# Notebook: an antibody Fv against a HPF/RaiA family ribosome-associated protein

The surface under study lies mainly on a helix of the HPF/RaiA family ribosome-associated protein from Polaromonas sp. One part of the helix is rich in glutamate, a greasy strip runs beside it, and arginines sit further along. Neighbouring loops and strands complete the site. The binder is an antibody Fv with a heavy chain (HC) and a light chain (LC). All structures and binding outcomes here were computed, and none was measured in a laboratory.

Target, possibly one domain of the full protein: MQVIFESRQPWLEELREFALRRVRQTTRPLGWLAPRARVRLSHVQGAHNGIDKRCEVELTAEGAGTVVITSIARDWGSALQSALARAVRALLLKLQPPHPPRRTIACQR

Starting binder, HC then LC: VH: QVQLKESGPGLVAPSQSLSITCTVSGFSVTDSGVHWVRQPPGKGLEWLGVIYASGRIVYNSALMSRLSINRDNSKSQVFLKLNSLQTDDTAIYYCARLDIDISPMFHYWGQGTLVTVSA VL: DIQMTQSPASLSASVGETVTITCRASENVDYGLAWYQHKQGKSPQLLVYNDPYKAEGVPSRFSGSGSGTQFSLKINSLQPEDFGSYYCQHLSDYTSTFGGGTKLEIK

Folding the sequences together gives this model.
Amino acid sequence: MQVIFESRQPWLEELREFALRRVRQTTRPLGWLAPRARVRLSHVQGAHNGIDKRCEVELTAEGAGTVVITSIARDWGSALQSALARAVRALLLKLQPPHPPRRTIACQR
Amino acid sequence: QVQLKESGPGLVAPSQSLSITCTVSGFSVTDSGVHWVRQPPGKGLEWLGVIYASGRIVYNSALMSRLSINRDNSKSQVFLKLNSLQTDDTAIYYCARLDIDISPMFHYWGQGTLVTVSA
Amino acid sequence: DIQMTQSPASLSASVGETVTITCRASENVDYGLAWYQHKQGKSPQLLVYNDPYKAEGVPSRFSGSGSGTQFSLKINSLQPEDFGSYYCQHLSDYTSTFGGGTKLEIK
């Protein structure tokens, strides 16, 4: 699986290693799709109520296209896990055709 | 819990080598890097180098000709070796780790071990 | 490598006073600056980082400020337990650099 990291933080090596481990753990069920991931890490500064780590995850796979999910949390683990889990779910939903409403539910008594 | 503990030789002669072991618990050395810092008596803190989770090593450029860092993942140990010792290598030696989940700063330190370089 | 010049080298103050310690970087450091307290016989302790963040359990009387090349640590209402040495530090992809330190002595 190809993973590309982008970060504005000065300590890229340890943050990259941390993020890569989390990406691999969370995307393991998608190994058969050989998806590509782009992860963008940044800080959000402002009034403190636990929001200061921003993680954007872009997952791309053949047949499903691309999903982009952003999560913000007080720590990288929470932001990454949320963004990755939501991105994996969104990608899987794009592989399934929409289900039409069952017309017969109202007609069958 | 994350813990680090240094073990060193105490007293070493000049021109010899020192070896210090950092034993870690509460994390794997393949999940987090381990940094080395020293403090000579009456002086400030000096960063020596790091071995990252990947195994990549970076040294303080002023010392890199004499310094080596290695690890043994199965023993949860990181090793510091400093060659061609001088008396000004006398210091308290620390190993330290980031809490990268929160910040890229040294949240975890060992207790330190004093190494004296004296004839 | 970025150099960190810390001042003053030593400082004496009374309990209840407010003190300020400064750190100058040789180049712009937008992120990755921290302040540590180091008491004799103890390991260094992280105080504040990436202004205005504080490490867990650090009293509210400690505050960091600054940007670019100029940074300060302020201690309001100095307490007896605050004596010791203080260091600024910059951590980058390749190296880490500490300031020369400030010894704070309580009168």

Residues are numbered sequentially along each chain, not by an antibody scheme. In the starting model, HC CDR1 and CDR2 faced target Glu13, Glu14 and Glu17. HC CDR3 ran over Glu14, Leu15 and Phe18 towards Trp76 and Gly77, while the LC sat near Pro10, Trp11 and His43. This design was the first reference, and each round below was compared with the reference of its moment.

## Round 1: HC Tyr52→His

HC Tyr52, in CDR2, lay against target Glu13 and Glu14. The replacement kept an aromatic ring but made it smaller and removed the phenol. The variant was predicted to bind more weakly, so the reference was unchanged. His52 could not be placed reliably, so its contacts cannot explain the result. The loss of tyrosine's larger surface is one possible cause.

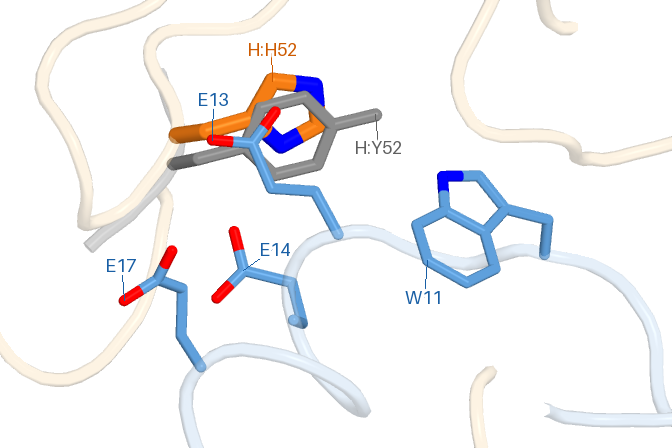
Close-up of HC Tyr52→His near target Trp11, Glu13, Glu14 and Glu17, with the old side chain gray, the new one orange and the target residues blue. Each close-up shows one of several predicted models, with close polar atoms joined by dashes; the discussion ignores those that don't recur across predictions.

## Round 2: HC Ser32→Tyr with LC Tyr53→Arg

HC Ser32, in CDR1, had no lasting contact with the target. LC Tyr53, in CDR2, only brushed target Asp52. Together the two replacements were predicted to strengthen binding by a large margin, and the double variant became the new reference. LC Arg53 formed a salt bridge with target Asp75, though it also sat near the like-charged Lys53 and Arg74. HC Tyr32 made only slight contact with target Arg21. Elsewhere, LC Asp51 gained a salt bridge with target Lys53, and HC Ile102 now rested against Asp75. The new charge pairing probably helped, but the round does not separate the two edits.

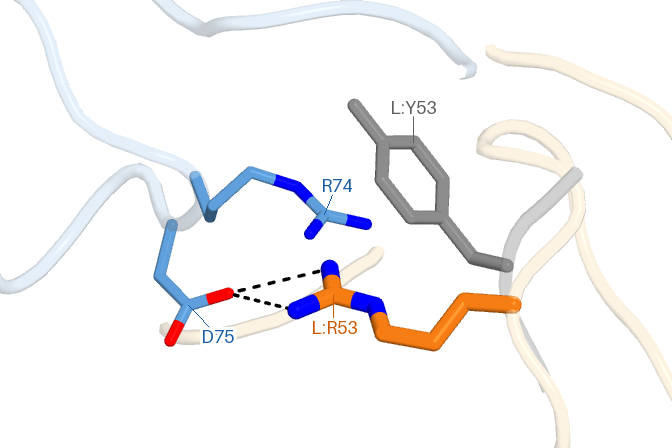
Close-up of LC Tyr53→Arg near target Arg74 and Asp75, with the old binder laid onto the new pose.

## Round 3: HC Ser54→Arg with HC Pro104→Arg

HC Ser54, in CDR2, hydrogen-bonded to target Glu17 through both its backbone and its side chain. HC Pro104, in CDR3, lay against target Leu12. Both became long, positively charged arginines. By the score the pair was far inferior, and the reference stood. Neither arginine had a dependable position in the model. A charged side chain is a poor substitute for proline beside a leucine, which may have contributed, but the share of each edit is unknown.

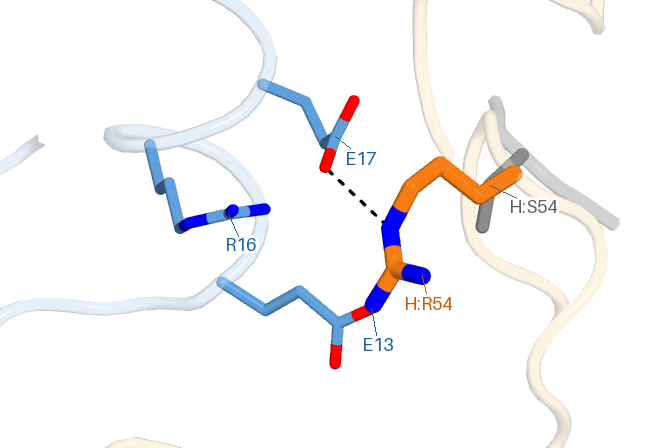
Close-up of HC Ser54→Arg near target Glu13, Arg16 and Glu17.

## Round 4: HC Asp31→Tyr with LC Tyr31→Phe

HC Asp31, in CDR1, held target Arg21 with a salt bridge, a backbone hydrogen bond and side-chain packing. LC Tyr31, in CDR1, packed against target Leu12, Leu15 and His43. Predicted affinity was lower with both replaced, and the pair was set aside. HC Tyr31 kept the backbone bond and the packing on Arg21 but had no charge to offer it. LC Phe31 touched Gln9 and His43 instead of the two leucines. Losing the negative charge beside Arg21 is a plausible reason, though the LC edit may also have counted.

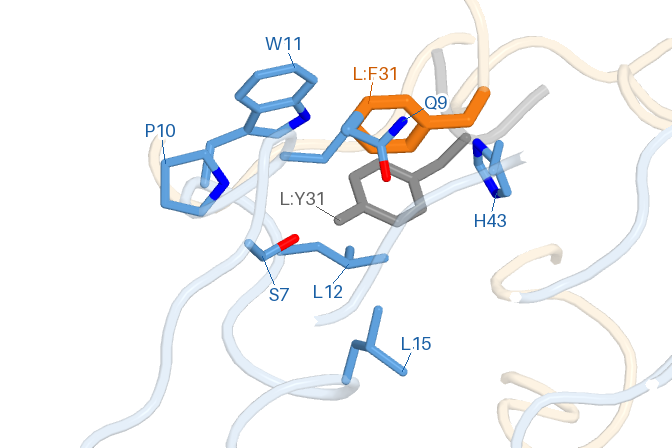
Close-up of LC Tyr31→Phe near target Ser7, Gln9, Pro10, Trp11, Leu12, Leu15 and His43.

## Round 5: HC Tyr52→Arg

This round returned to HC Tyr52, still packed on target Glu13 and Glu14, and placed a positive charge among the glutamates. The replacement was predicted to weaken binding, and Tyr52 remained in the reference. Arg52 lay against Glu13 and Glu17, but the model showed no salt bridge. The neighbouring HC Ala53 and Ser54 both lost their backbone hydrogen bonds to Glu17, while LC Asp93 gained contacts with Trp11. The lost bonds may have outweighed any benefit from opposite charge.

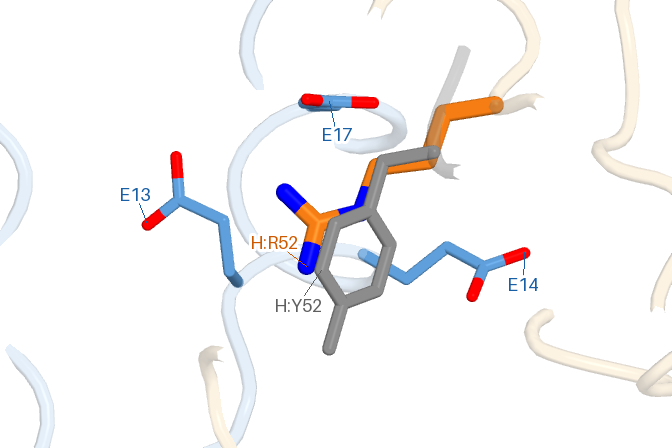
Close-up of HC Tyr52→Arg near target Glu13, Glu14 and Glu17.

## Round 6: HC Asp101→Tyr with LC Tyr94→Arg

HC Asp101, in CDR3, packed on target Phe18 and made backbone-to-backbone hydrogen bonds with Trp76 and Gly77. LC Tyr94, in CDR3, lightly touched Trp11 and Glu13. The double variant was predicted to bind much more weakly, leaving the reference in place. HC Tyr101 packed on Gly77 without the backbone bonds, and LC Arg94 found no steady partner. The salt bridge between LC Arg53 and target Asp75 also disappeared. Tyrosine's bulk may have disturbed the CDR3 loop, but the edits were not tested apart.

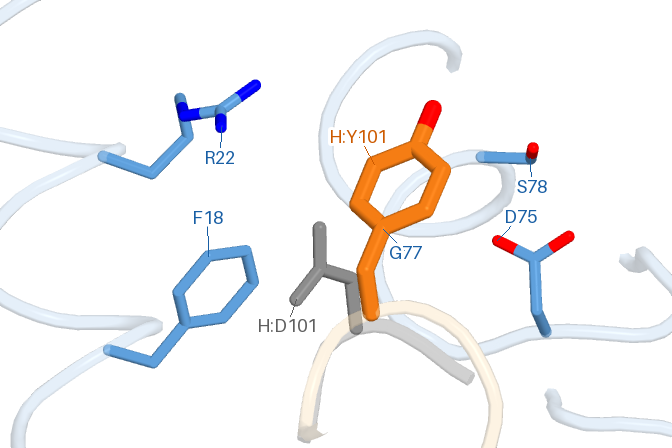
Close-up of HC Asp101→Tyr near target Phe18, Arg22, Asp75, Gly77 and Ser78.

## Round 7: HC Ser103→Asp

HC Ser103, in CDR3, had no steady contact with the target. Its replacement added a negative charge. The variant was superior by the score and became the reference. Asp103 formed a salt bridge with target Lys53, taking over from LC Asp51, which lost its own. LC Asp93 also gained a hydrogen bond to the backbone of Trp11, and LC Tyr31 one to Trp76. Opposite charges meeting at Lys53 offer a likely explanation.

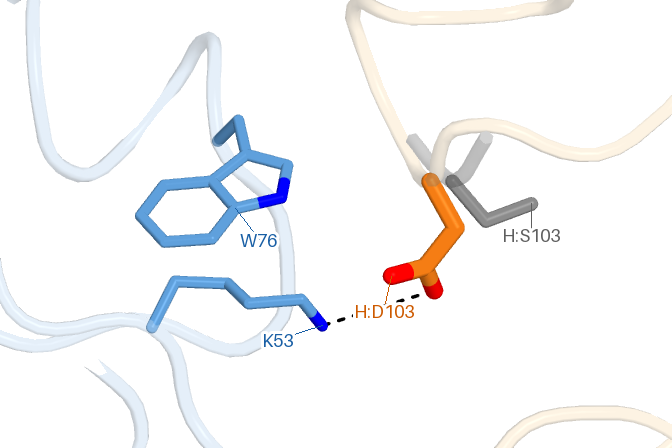
Close-up of HC Ser103→Asp near target Lys53 and Trp76.

## Round 8: HC Val50→Tyr with HC Asp101→Val

HC Val50, in CDR2, grazed target Glu14. In the current reference HC Asp101 packed on Phe18, formed a salt bridge with Arg22 and kept its backbone bonds to Trp76 and Gly77. Predicted affinity was far lower with both changed, so neither was adopted. The model settled on no trustworthy arrangement for either new residue. Valine cannot pair with Arg22 as aspartate does, but that alone need not account for so large a drop.

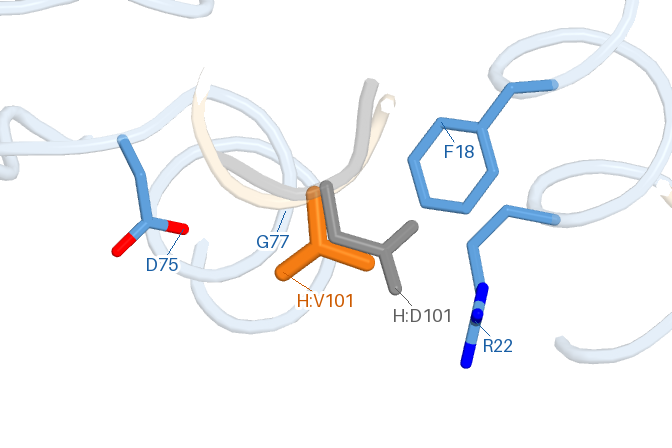
Close-up of HC Asp101→Val near target Phe18, Arg22, Asp75 and Gly77.

## Round 9: HC Asp101→Ser with LC Ser92→Pro

HC Asp101 had the same contacts as in the previous round, and LC Ser92, in CDR3, barely met target Leu12. The pair came out level with the reference, which was retained. HC Ser101 still packed on Phe18 and kept both backbone bonds, but gave up the salt bridge with Arg22. LC Pro92 now rested on Pro10. The preserved backbone bonds may explain the small net effect, although one edit could have masked the other.

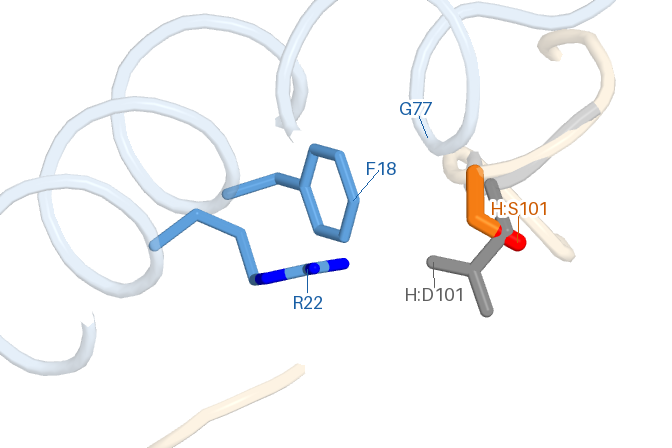
Close-up of HC Asp101→Ser near target Phe18, Arg22 and Gly77.

## Round 10: HC Asp101→Gly

Here HC Asp101 was replaced alone, removing the side chain that met Phe18 and Arg22. Predicted binding was essentially unchanged, and the reference kept its aspartate. Gly101 still made the backbone bonds to Trp76 and Gly77, even though LC Asp93 lost its contacts with Trp11. This suggests that the side chain at position 101 added little, and that the backbone bonds mattered more.

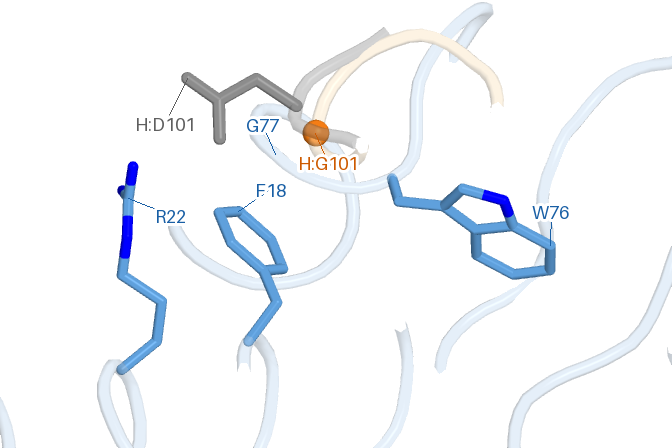
Close-up of HC Asp101→Gly near target Phe18, Arg22, Trp76 and Gly77.

## Round 11: HC Asp31→Glu with HC Val50→Leu

HC Asp31 still held target Arg21 by salt bridge, backbone bond and packing, and HC Val50 still grazed Glu14. Both replacements were conservative, each adding a little length or bulk. The score barely separated the variant from the reference, which was not altered. Glu31 kept the backbone bond and packing but not the salt bridge. Leu50 packed on Glu14, while HC Gly33 lost its backbone bond to that residue. Gains and losses probably offset one another.

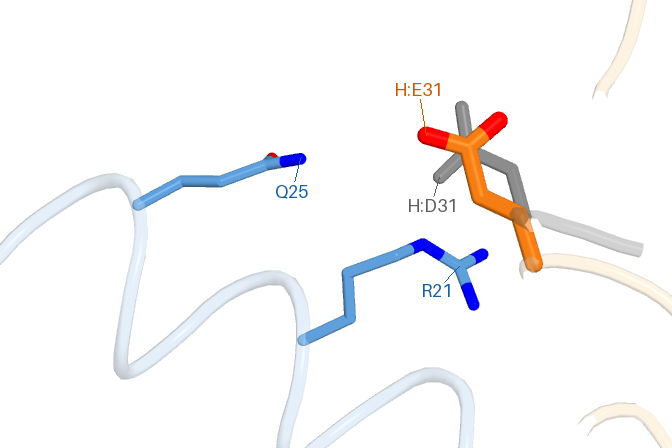
Close-up of HC Asp31→Glu near target Arg21 and Gln25.

## Round 12: HC Val50→Tyr

HC Val50 was now changed on its own to a much larger aromatic residue. The variant was predicted to bind more weakly, and valine stayed in the reference. Tyr50 did pack on target Glu14, but HC Tyr52 and Ile100 no longer did. The likely reason is size: the new ring seems to have displaced neighbours that already served this spot.

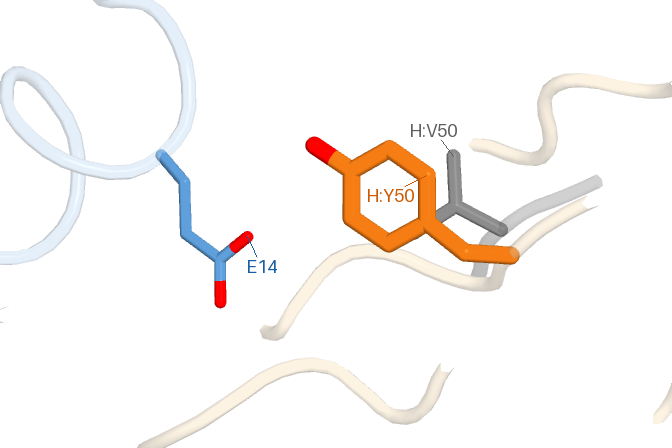
Close-up of HC Val50→Tyr near target Glu14.

## Round 13: LC Arg53→Asp

LC Arg53, brought in earlier, formed a salt bridge with target Asp75 and a side-chain hydrogen bond to the backbone of Arg74, close to Lys53. The replacement reversed its charge. It was inferior by the score, so arginine was kept. Asp53 hardly reached Arg74, and HC Asp101 lost its salt bridge with Arg22. An acidic residue cannot replace arginine as a partner for Asp75, which probably explains at least part of the loss.

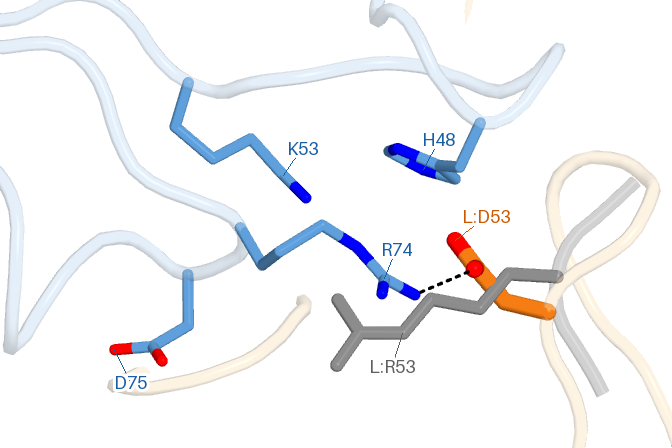
Close-up of LC Arg53→Asp near target His48, Lys53, Arg74 and Asp75.

## Round 14: LC Leu91→Glu

LC Leu91, in CDR3, packed on target Leu12. The replacement exchanged a greasy side chain for an acidic one. It was predicted to bind more tightly and became the reference. Glu91 still lay against Leu12, but near the like-charged Glu14. LC Asp30 gained packing on Pro10 and a backbone hydrogen bond to His43, and LC Tyr94 packed on Trp11, while LC Tyr31 lost its bond to Trp76. Glu91's own contacts do not explain the gain, which may have come through these neighbours.

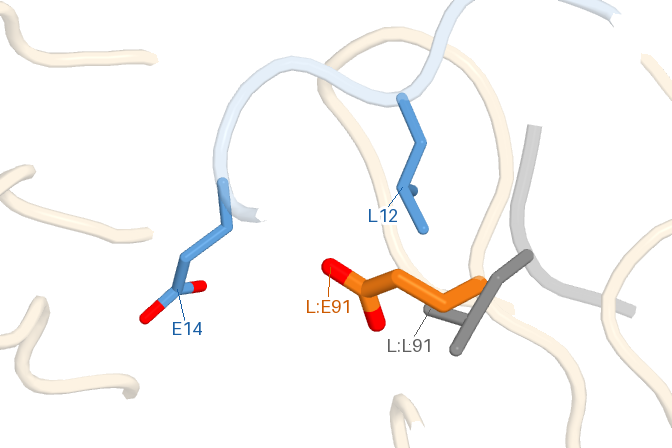
Close-up of LC Leu91→Glu near target Leu12 and Glu14.

## Round 15: HC Gly33→Arg with HC Ser54→Gly

HC Gly33, in CDR1, made a backbone hydrogen bond to target Glu14, and the side chain of HC Ser54 bonded to Glu17. One position gained a long charged side chain and the other lost its side chain. The pair was predicted to weaken binding severely, and the reference was left intact. Neither residue had a reliable pose. Arginine's bulk in place of glycine and the missing serine hydroxyl are both reasonable suspects.

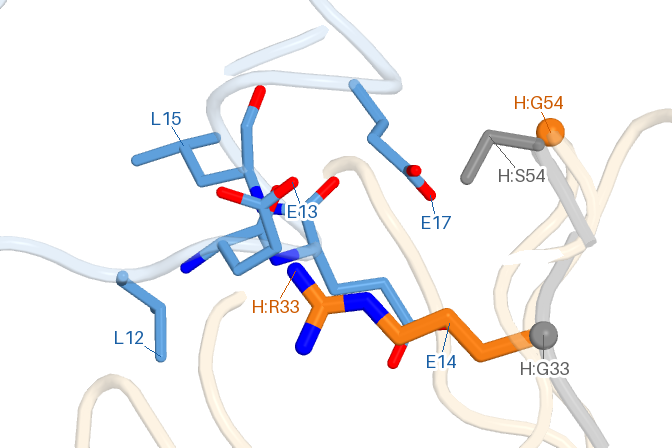
Close-up of HC Gly33→Arg and HC Ser54→Gly near target Leu12, Glu13, Glu14, Leu15 and Glu17, with the variant laid onto the earlier design's pose.

## The final design

The best design was the reference from the LC Leu91→Glu round. It carries HC Ser32→Tyr, HC Ser103→Asp, LC Tyr53→Arg and LC Leu91→Glu, and its predicted binding is far stronger than that of the starting design.

Final binder, HC then LC: VH: QVQLKESGPGLVAPSQSLSITCTVSGFSVTDYGVHWVRQPPGKGLEWLGVIYASGRIVYNSALMSRLSINRDNSKSQVFLKLNSLQTDDTAIYYCARLDIDIDPMFHYWGQGTLVTVSA VL: DIQMTQSPASLSASVGETVTITCRASENVDYGLAWYQHKQGKSPQLLVYNDPRKAEGVPSRFSGSGSGTQFSLKINSLQPEDFGSYYCQHESDYTSTFGGGTKLEIK

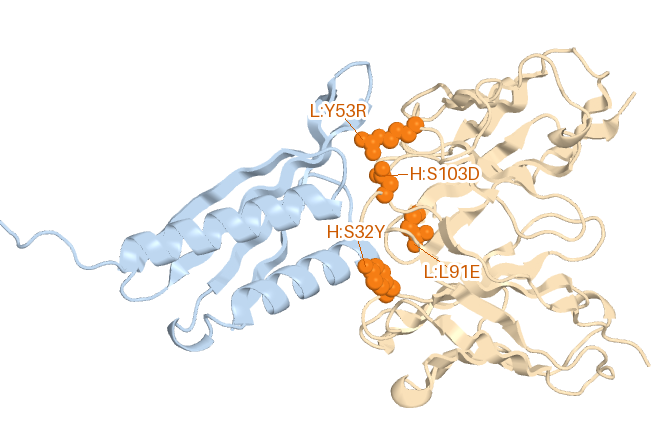
The whole final complex, with the target pale blue, the binder pale orange and the side chains that differ from the start shown as orange spheres.

## What this target wants from a binder

At the glutamate-rich end of the helix, the predictions favor tyrosine at HC 52, since both histidine and arginine were worse there. They also favor a small residue at HC 50, where tyrosine crowded its neighbours. HC Gly33 and Ser54 bond to Glu14 and Glu17 and are best left alone, although their replacements were tested only in pairs.

Charge pays where it meets its opposite. An acid at HC 103 suits Lys53, and one at HC 31 suits Arg21, with less certainty because that position was never changed alone. Arginine at LC 53 is preferred to aspartate beside Asp75 and Arg74, even though its salt bridge with Asp75 is absent from the final model. Positive charge near the glutamates is no guarantee of success, as HC Arg52 showed.

At HC 101, the backbone bonds to Trp76 and Gly77 seem to matter more than the side chain. Glycine was tolerated, as was serine alongside another edit, while tyrosine and valine appeared only in pairs that did badly. Near Leu12, HC Pro104 and LC Tyr31 offer suitable packing, but their own importance was not isolated. Glutamate at LC 91 is favored by the score for reasons the contacts leave open.